Reading Mutations at a Deacylase Surface: Worked Problems

Target, a Ser-tRNA deacylase from the TACK group of archaea (possibly one domain of it): MPTDPIYLRDAYARRFEAVVTASGDDYVVLDRTAFYPGGGGQPPDSGALEFGGRRVDVVEASKMGEDVAHRLQGEVPPPGTAVVGELDWGRRYAHMRLHTAIHLLDALLLRRNVGGEITGGQIYDDRARVDFDWPEFSREALDGLVEEANSEIRRGRRVLVKYLSREEAMAIPNLARTAPGRELLARLSTVRVVEIEGLDVQMDGGTHVADIGEIGTIRPTRVENKGRRNKRVEFILE
Starting binder, a 75-residue minibinder: MFDEEDLFDFNLDGLSEEDRELLEFLLRFYGSMNPENRERFREFIRSKLESPNGFDSLRRILSDDHSEDLQSFLI

Backbone model:
């Protein structure tokens, strides 16, 4: 049976019970997991598994076919072992805050209707990097976007995960924000979306905070001109 | 298009039109990713192909039961 991906349904599940379904030299597969296996620029989770009064580190999770593999540093329990998994929550929550911050910036950029878009991104433990194709990019325009985002954060908005049929998803303009996303949207029959209430609906497969107020304050730390259609911005959350 | 050997390691002869179109989509999707996601996606695809019914597993990648898998590789 495939690993049940708790992280898609409940991003705040940070401690969970599971059973080992397969074991390799330095990893286990679980019947269910809250460990995010990486993707969309969001790193995989780390943490620990507890079993038989012992605790071993999970260095990272990864997708393995229909399963999620959990790479261990220490004893590898055999199939059938009951375990308790625990995320490195500080790290996961930082990833969630940064991921939702990227969505908020993307939403506000789209609303400005200036022909700008986010073309790539990467989340780190302590910062994020976003690549912009933004025709009239300037430091002043960026600072305006960030101030608008920080104003929305102070106001707060719920962040909701929903599942749409293909028909429902195709009726929402701009649900897919990138070319690969648009190709995928045309082929999926069920689409997971993340909504920033009253502001944005995007297709997405990662983890997010439940309210944008949890993001904190977005502060740009580096701007790099990679070309007319490629501006790279790093930011932190304070 | 990027090098097929980065993603697929098998003979493509005898594939149906639908299977070929699926593989072409997966190659475009792979080519659009950042390097870190490309590595994760390559591992993901390889694990599906190495199963006993590998190509059938790959055909199901767009089904309702697996719809979130590919979304996890979007920005």

The target's site combines a helix running from P180 to R187, a glycine-rich loop at G38 to G41, and strands carrying K63, M64, Q122, R129 and T190 to R192. Charged residues, including E66, E183 and R187, lie among greasy ones such as L8 and L184. In the starting design, binder helix 2 lays F25 and F29 against the target's helix, helix 3 crosses the glycine loop and the K63 strand, and helix 5 runs beside T190 to R192. Structures and outcomes alike are computed, not measured: each verdict reflects how a structure prediction model scores the interface of that mutant.

The starting design is the first parent. A mutant predicted to be better replaces it; otherwise the parent stays.

1. Problem: What happens when the starting design takes E21D in helix 2, K48Y in helix 3 and Q71M in helix 5?
Solution: The mutant is a far better predicted binder and becomes the parent. E21 hardly reaches the target's R187, whereas D21 forms a salt bridge with it. K48 only grazes G65 and E66; Y48 rests against G65. Q71 gives up a hydrogen bond to the backbone of R192, and M71 instead lies against V191, R192 and D204. The new charge pairing at D21 probably contributes, but the three mutations arrive together and their shares cannot be separated.

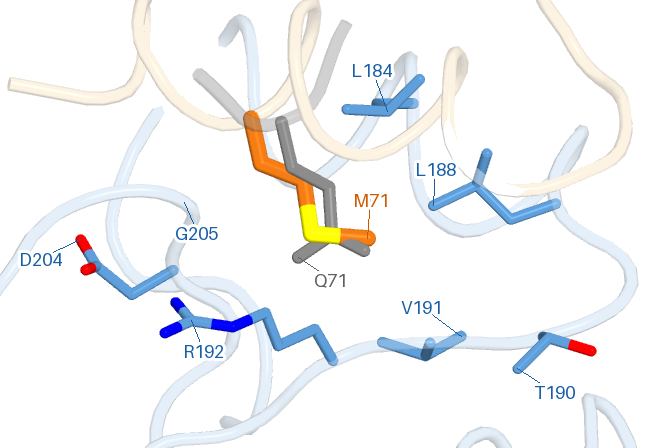
Close-up of Q71M, with the old side chain gray, the new one orange, and target residues L184, L188, T190, V191, R192, D204 and G205 blue. In every panel, a dashed line is a polar contact in that particular model; the discussion ignores those that don't recur across predictions.

2. Problem: M33 sits in the loop after helix 2. How does the parent respond to M33L alone?
Solution: This mutation is predicted to be harmful, so the parent stays. Both side chains touch the target's P180, so that contact does not explain the drop. Elsewhere, F73 leaves G39 and the backbone hydrogen bond between I75 and G41 disappears. Leucine's shorter, branched shape may fit less well here, though the contacts do not prove it.

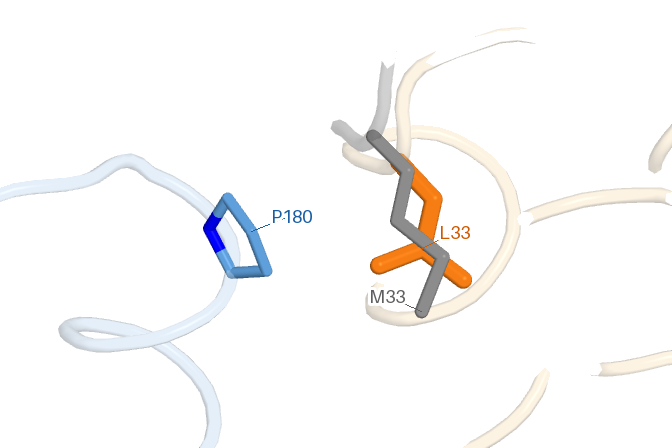
Close-up of M33L beside target residue P180.

3. Problem: Can the parent accept F29L in helix 2, Y48I in helix 3 and L62V in the loop before helix 5?
Solution: The combination is predicted to be strongly deleterious, and the parent is kept. In the parent, F29 covers P180 and L184, Y48 meets G65, and L62 touches R187. The model finds no dependable placement for the mutant, so its new contacts cannot be read. Two aromatic rings are lost at once, a likely handicap, but no single mutation can be blamed.

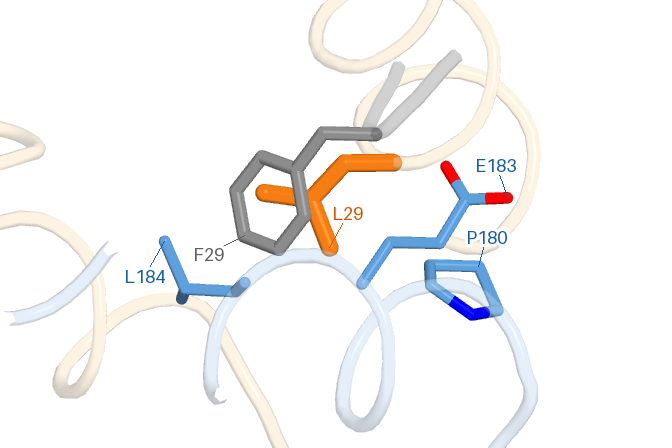
Close-up of F29L with target residues P180, E183 and L184.

4. Problem: F29L and L62V return, now with R40Y in helix 3. How does this mutant compare with the parent?
Solution: It is a far poorer predicted binder, and the parent is unchanged. R40 lies along G39 and G40 and hydrogen-bonds to the target's Q122; F29 and L62 make the contacts described in Problem 3. Again the mutant has no reliable pose. F29L and L62V both shrink greasy side chains, which may cost contact area, but the effect of R40Y remains hidden among them.

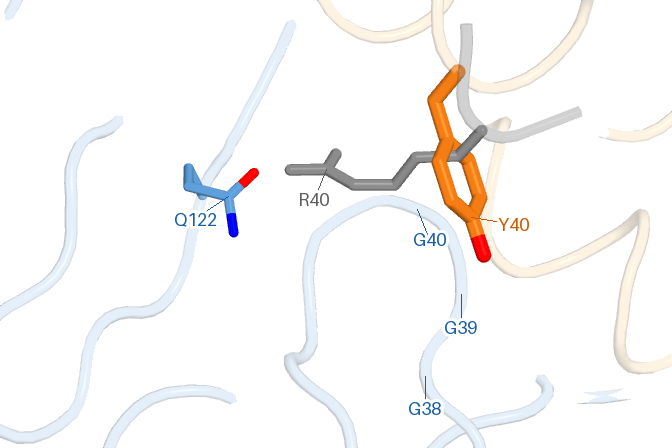
Close-up of R40Y with target residues G38, G39, G40 and Q122.

5. Problem: What do D65Q, just before helix 5, and D69M and M71F, within it, do to the parent?
Solution: Together they are expected to hurt badly, and the parent stays. D65 has no lasting contact with the target. D69 forms a salt bridge with K63, while M71 covers V191, R192 and D204. The mutant's pose is too uncertain to interpret. D69M removes the negative charge facing a lysine, a plausible part of the loss, though the trio does not isolate it.

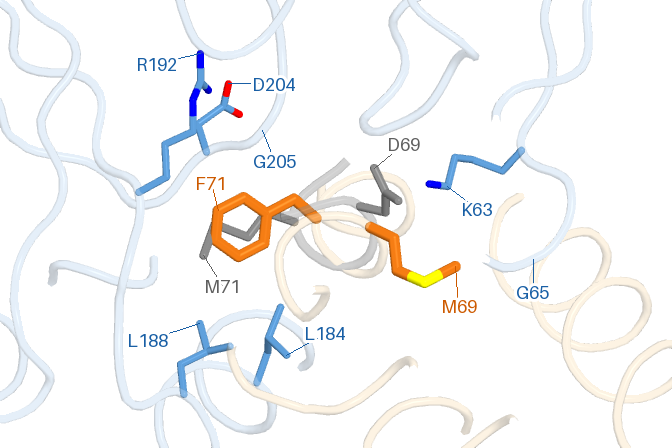
Close-up of M71F and D69M with target residues K63, G65, L184, L188, R192, D204 and G205.

6. Problem: Suppose the parent takes F25W in helix 2, S47K in helix 3 and E68Q in helix 5. Is the larger ring at 25 accommodated, and how does the whole mutant fare?
Solution: The mutant is predicted to be severely harmful, so the parent remains. Yet W25 keeps F25's contacts with E183, L184 and R187 and adds a hydrogen bond to the backbone of E183. The visible losses lie elsewhere: S47 touches M64 and hydrogen-bonds to the backbone of G65, but K47 holds nothing steadily. Q68 keeps L8 but loses Y163 and R192. A long, charged side chain may suit position 47 poorly; the bundle leaves that unproven.

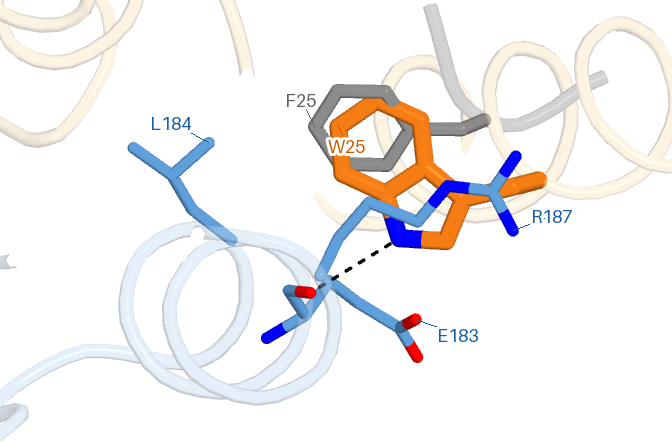
Close-up of F25W with target residues E183, L184 and R187.

7. Problem: How does the parent tolerate L22F in helix 2 with E68Q and D69F in helix 5?
Solution: Poorly: this mutant is predicted to be highly deleterious, and the parent is retained. L22 scarcely meets R187. E68 reaches L8, Y163 and R192, with a hydrogen bond to Y163, and D69 pairs with K63. No trustworthy pose shows what replaces these contacts. Losing the charge of D69 opposite K63 is a reasonable suspect, but only one of three.

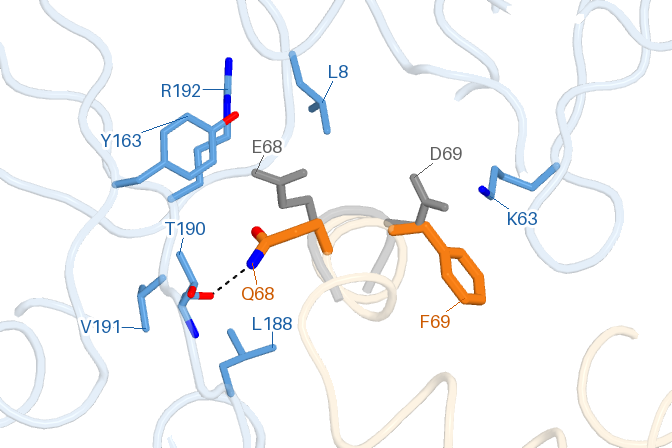
Close-up of E68Q and D69F with target residues L8, K63, Y163, L188, T190, V191 and R192.

8. Problem: What follows when E36W and S47Q in helix 3 join S67L in helix 5?
Solution: A much poorer predicted binder follows, and the parent holds its place. E36 forms a salt bridge with the target's R129, S47 bonds to the backbone of G65, and S67 only brushes L188 and T190. The model does not settle on a pose for the mutant. Tryptophan cannot replace the charge that E36 offers R129, which may matter; the other two mutations could also contribute.

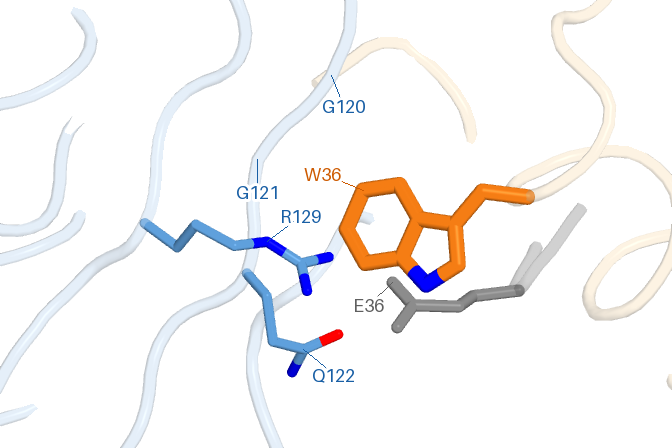
Close-up of E36W with target residues G120, G121, Q122 and R129.

9. Problem: Position 71 in helix 5 is revisited on its own. What does M71Y do to the parent?
Solution: It is predicted to be neutral, and the parent keeps M71. Y71 gains contacts with L184, L188, M203 and G205, holds R192 and D204, and hydrogen-bonds to the backbone of R192. Meanwhile M33 leaves P180, and R40 loses both G40 and its hydrogen bond to Q122. Gains at the mutated residue may be offset by these losses elsewhere.

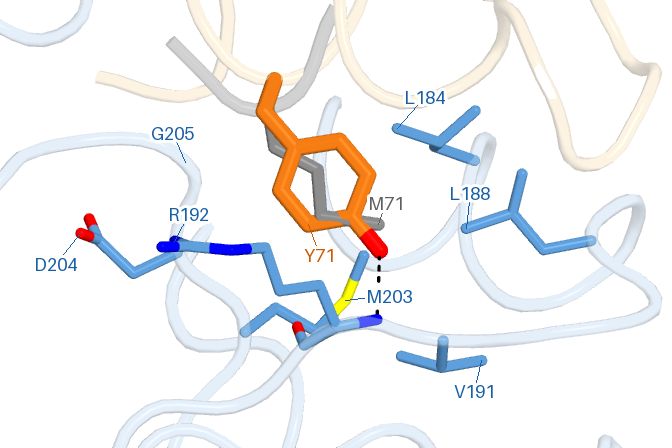
Close-up of M71Y with target residues L184, L188, V191, R192, M203, D204 and G205.

10. Problem: Consider S32T in helix 2 with F44L and Y48Q in helix 3. Does the parent benefit?
Solution: No; the set is expected to hurt greatly, and the parent stays. S32 sits against A179 and P180, F44 against K63, and Y48 against G65. The mutant's placement is unresolved, so none of these contacts can be followed. Both helix 3 mutations remove an aromatic ring, which may weaken packing, but the separate effects are unknown.

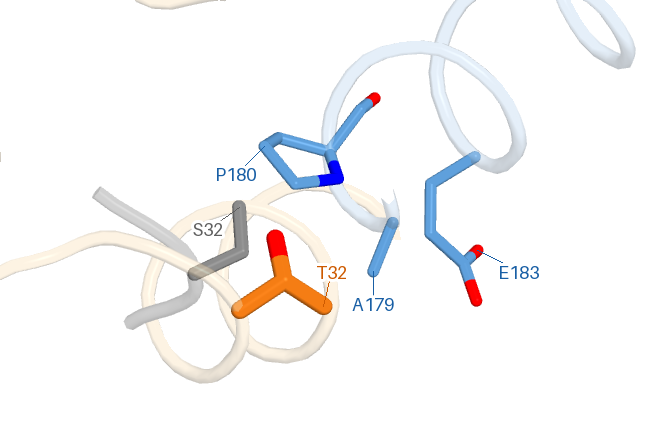
Close-up of S32T with target residues A179, P180 and E183.

11. Problem: What is the effect of F29R in helix 2 together with L70V and F73V in helix 5?
Solution: The effect is predicted to be very harmful, leaving the parent in place. F29 covers P180 and L184, L70 also touches L184, and F73 lies over G39 and G40. No firm pose emerges for the mutant. Arginine puts a charge where a greasy ring met greasy residues, a likely mismatch, although the two valines may share the blame.

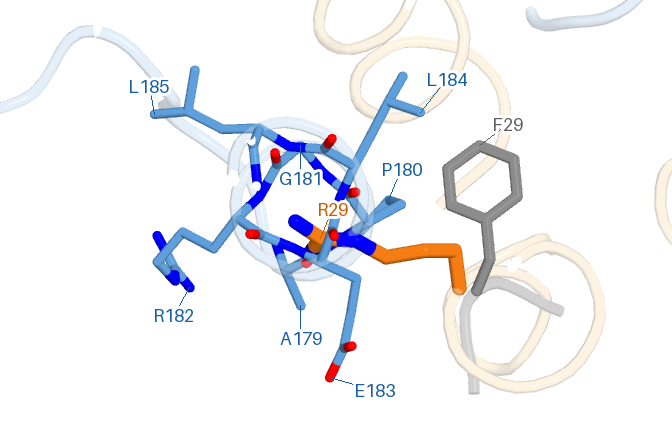
Close-up of F29R, laid onto the earlier design's pose, with target residues A179, P180, G181, R182, E183, L184, L185 and A186.

12. Problem: Y48F in helix 3 keeps the ring and removes only the hydroxyl. Does the parent notice?
Solution: Yes, this single mutation is predicted to be deleterious, and Y48 stays. F48 still rests against G65, so the local contact looks preserved. R40, however, loses G40 and its hydrogen bond to Q122, and F73 loses G39. The polar hydroxyl seems to be worth keeping, but the contacts do not show why.

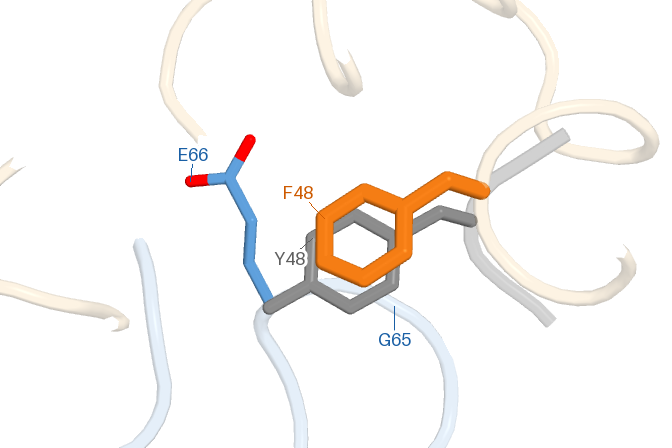
Close-up of Y48F with target residues G65 and E66.

13. Problem: How does the parent respond to F44M in helix 3 with H66S and E68P at the start of helix 5?
Solution: The mutant is a better predicted binder and becomes the new parent. M44 keeps the contact with K63. S66 loses P2 and only grazes the target's E66, while P68 keeps L8 and R192 but gives up Y163. Those local changes do not explain the gain. Elsewhere, N37 and R40 acquire hydrogen bonds to the backbones of G40 and G39, which may help. Which mutation deserves credit stays open.

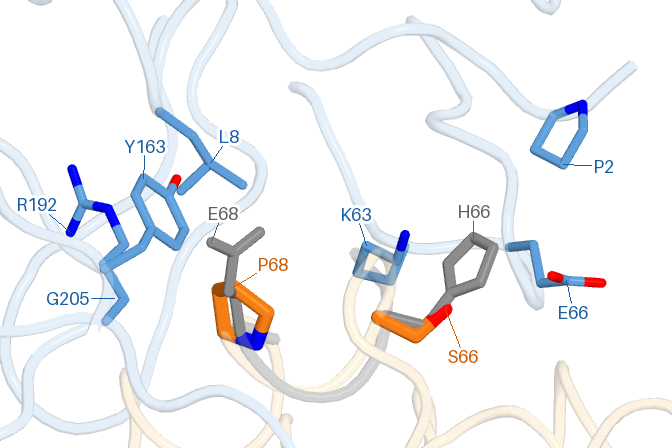
Close-up of E68P and H66S with target residues P2, L8, K63, E66, Y163, R192 and G205.

14. Problem: Starting from that new parent, what does N37H in helix 3 do alone?
Solution: It is predicted to be beneficial, and the mutant becomes the parent. H37 keeps N37's contact with G40 and the hydrogen bond to its backbone, then adds one to the side chain of Q122. Some contacts fade: R40 with G38, D64 with S189, and I75 with I102. The extra polar link to Q122 is the likeliest reason for the gain.

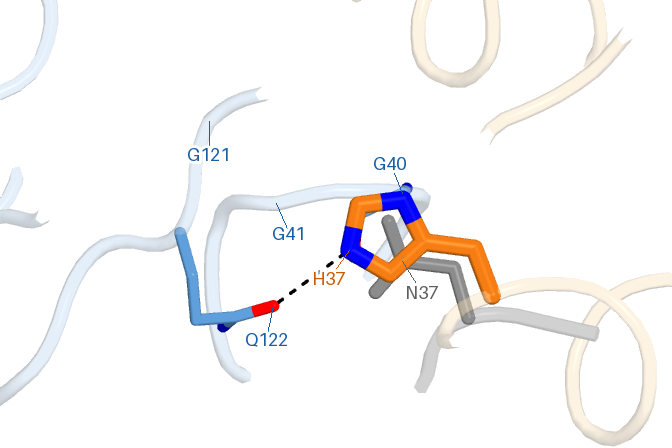
Close-up of N37H with target residues G40, G41, G121 and Q122.

15. Problem: Can the latest parent take greasier side chains through S32V in helix 2, N34M in the following loop and S47I in helix 3?
Solution: This mutant is predicted to be strongly harmful, and the parent is kept. V32 touches A179 as well as P180, and M34 gains G120. I47 stays on M64 but loses the hydrogen bond to the backbone of G65, which its side chain cannot form. H37 also loses its bond to the backbone of G40, and D64 its bond to T190. Lost polar contacts may outweigh the added greasy ones, though the mutations are not separated.

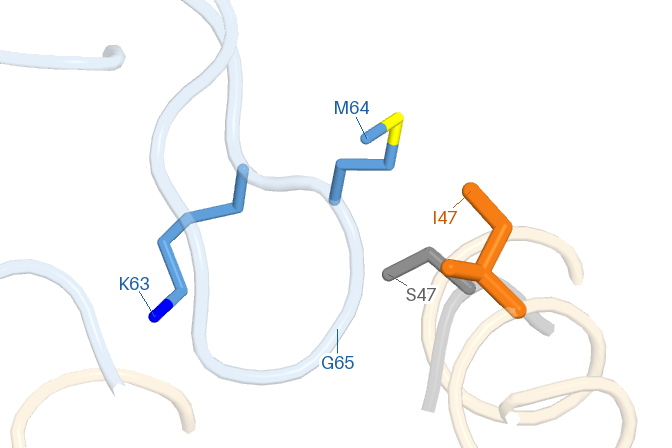
Close-up of S47I with target residues K63, M64 and G65.

The best predicted design overall is the mutant from Problem 14, which is predicted to be far better than the starting binder: MFDEEDLFDFNLDGLSEEDRDLLEFLLRFYGSMNPEHRERFREMIRSYLESPNGFDSLRRILSDDSSPDLMSFLI

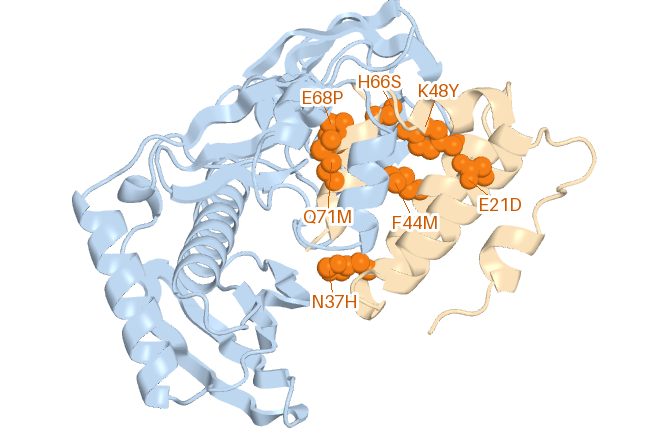
The whole final complex, with the target pale blue, the binder pale orange, and the side chains that differ from the start shown as orange spheres.

What this target wants from a binder

The predictions favor an aromatic, greasy face on helix 2. F25 and F29 cover the target's P180 to R187 helix, and every mutant that replaces F29 scores much worse, always in company. Around that face, charges should match: D21 pairs with R187, E36 with R129, D69 with K63 and R60 with E66. Mutants that remove E36 or D69 fare badly, again never alone; R60 is untested.

On helix 3, the predictions favor small, polar S47 at the backbone of G65; lysine, glutamine and isoleucine there all appear in failing combinations. Tyrosine suits position 48, where losing just the hydroxyl is predicted to hurt. Histidine suits position 37, where it can reach both the glycine loop and Q122.

On helix 5, position 71 accepts methionine or tyrosine about equally, while phenylalanine is seen only in a failing combination. Proline at 68 is compatible with a better design, so the hydrogen bond from E68 to Y163 looks dispensable. The main things to avoid are stripping charges that face an opposite charge, shrinking or charging the F29 contact, and trading hydrogen bonds to the target's backbone for grease.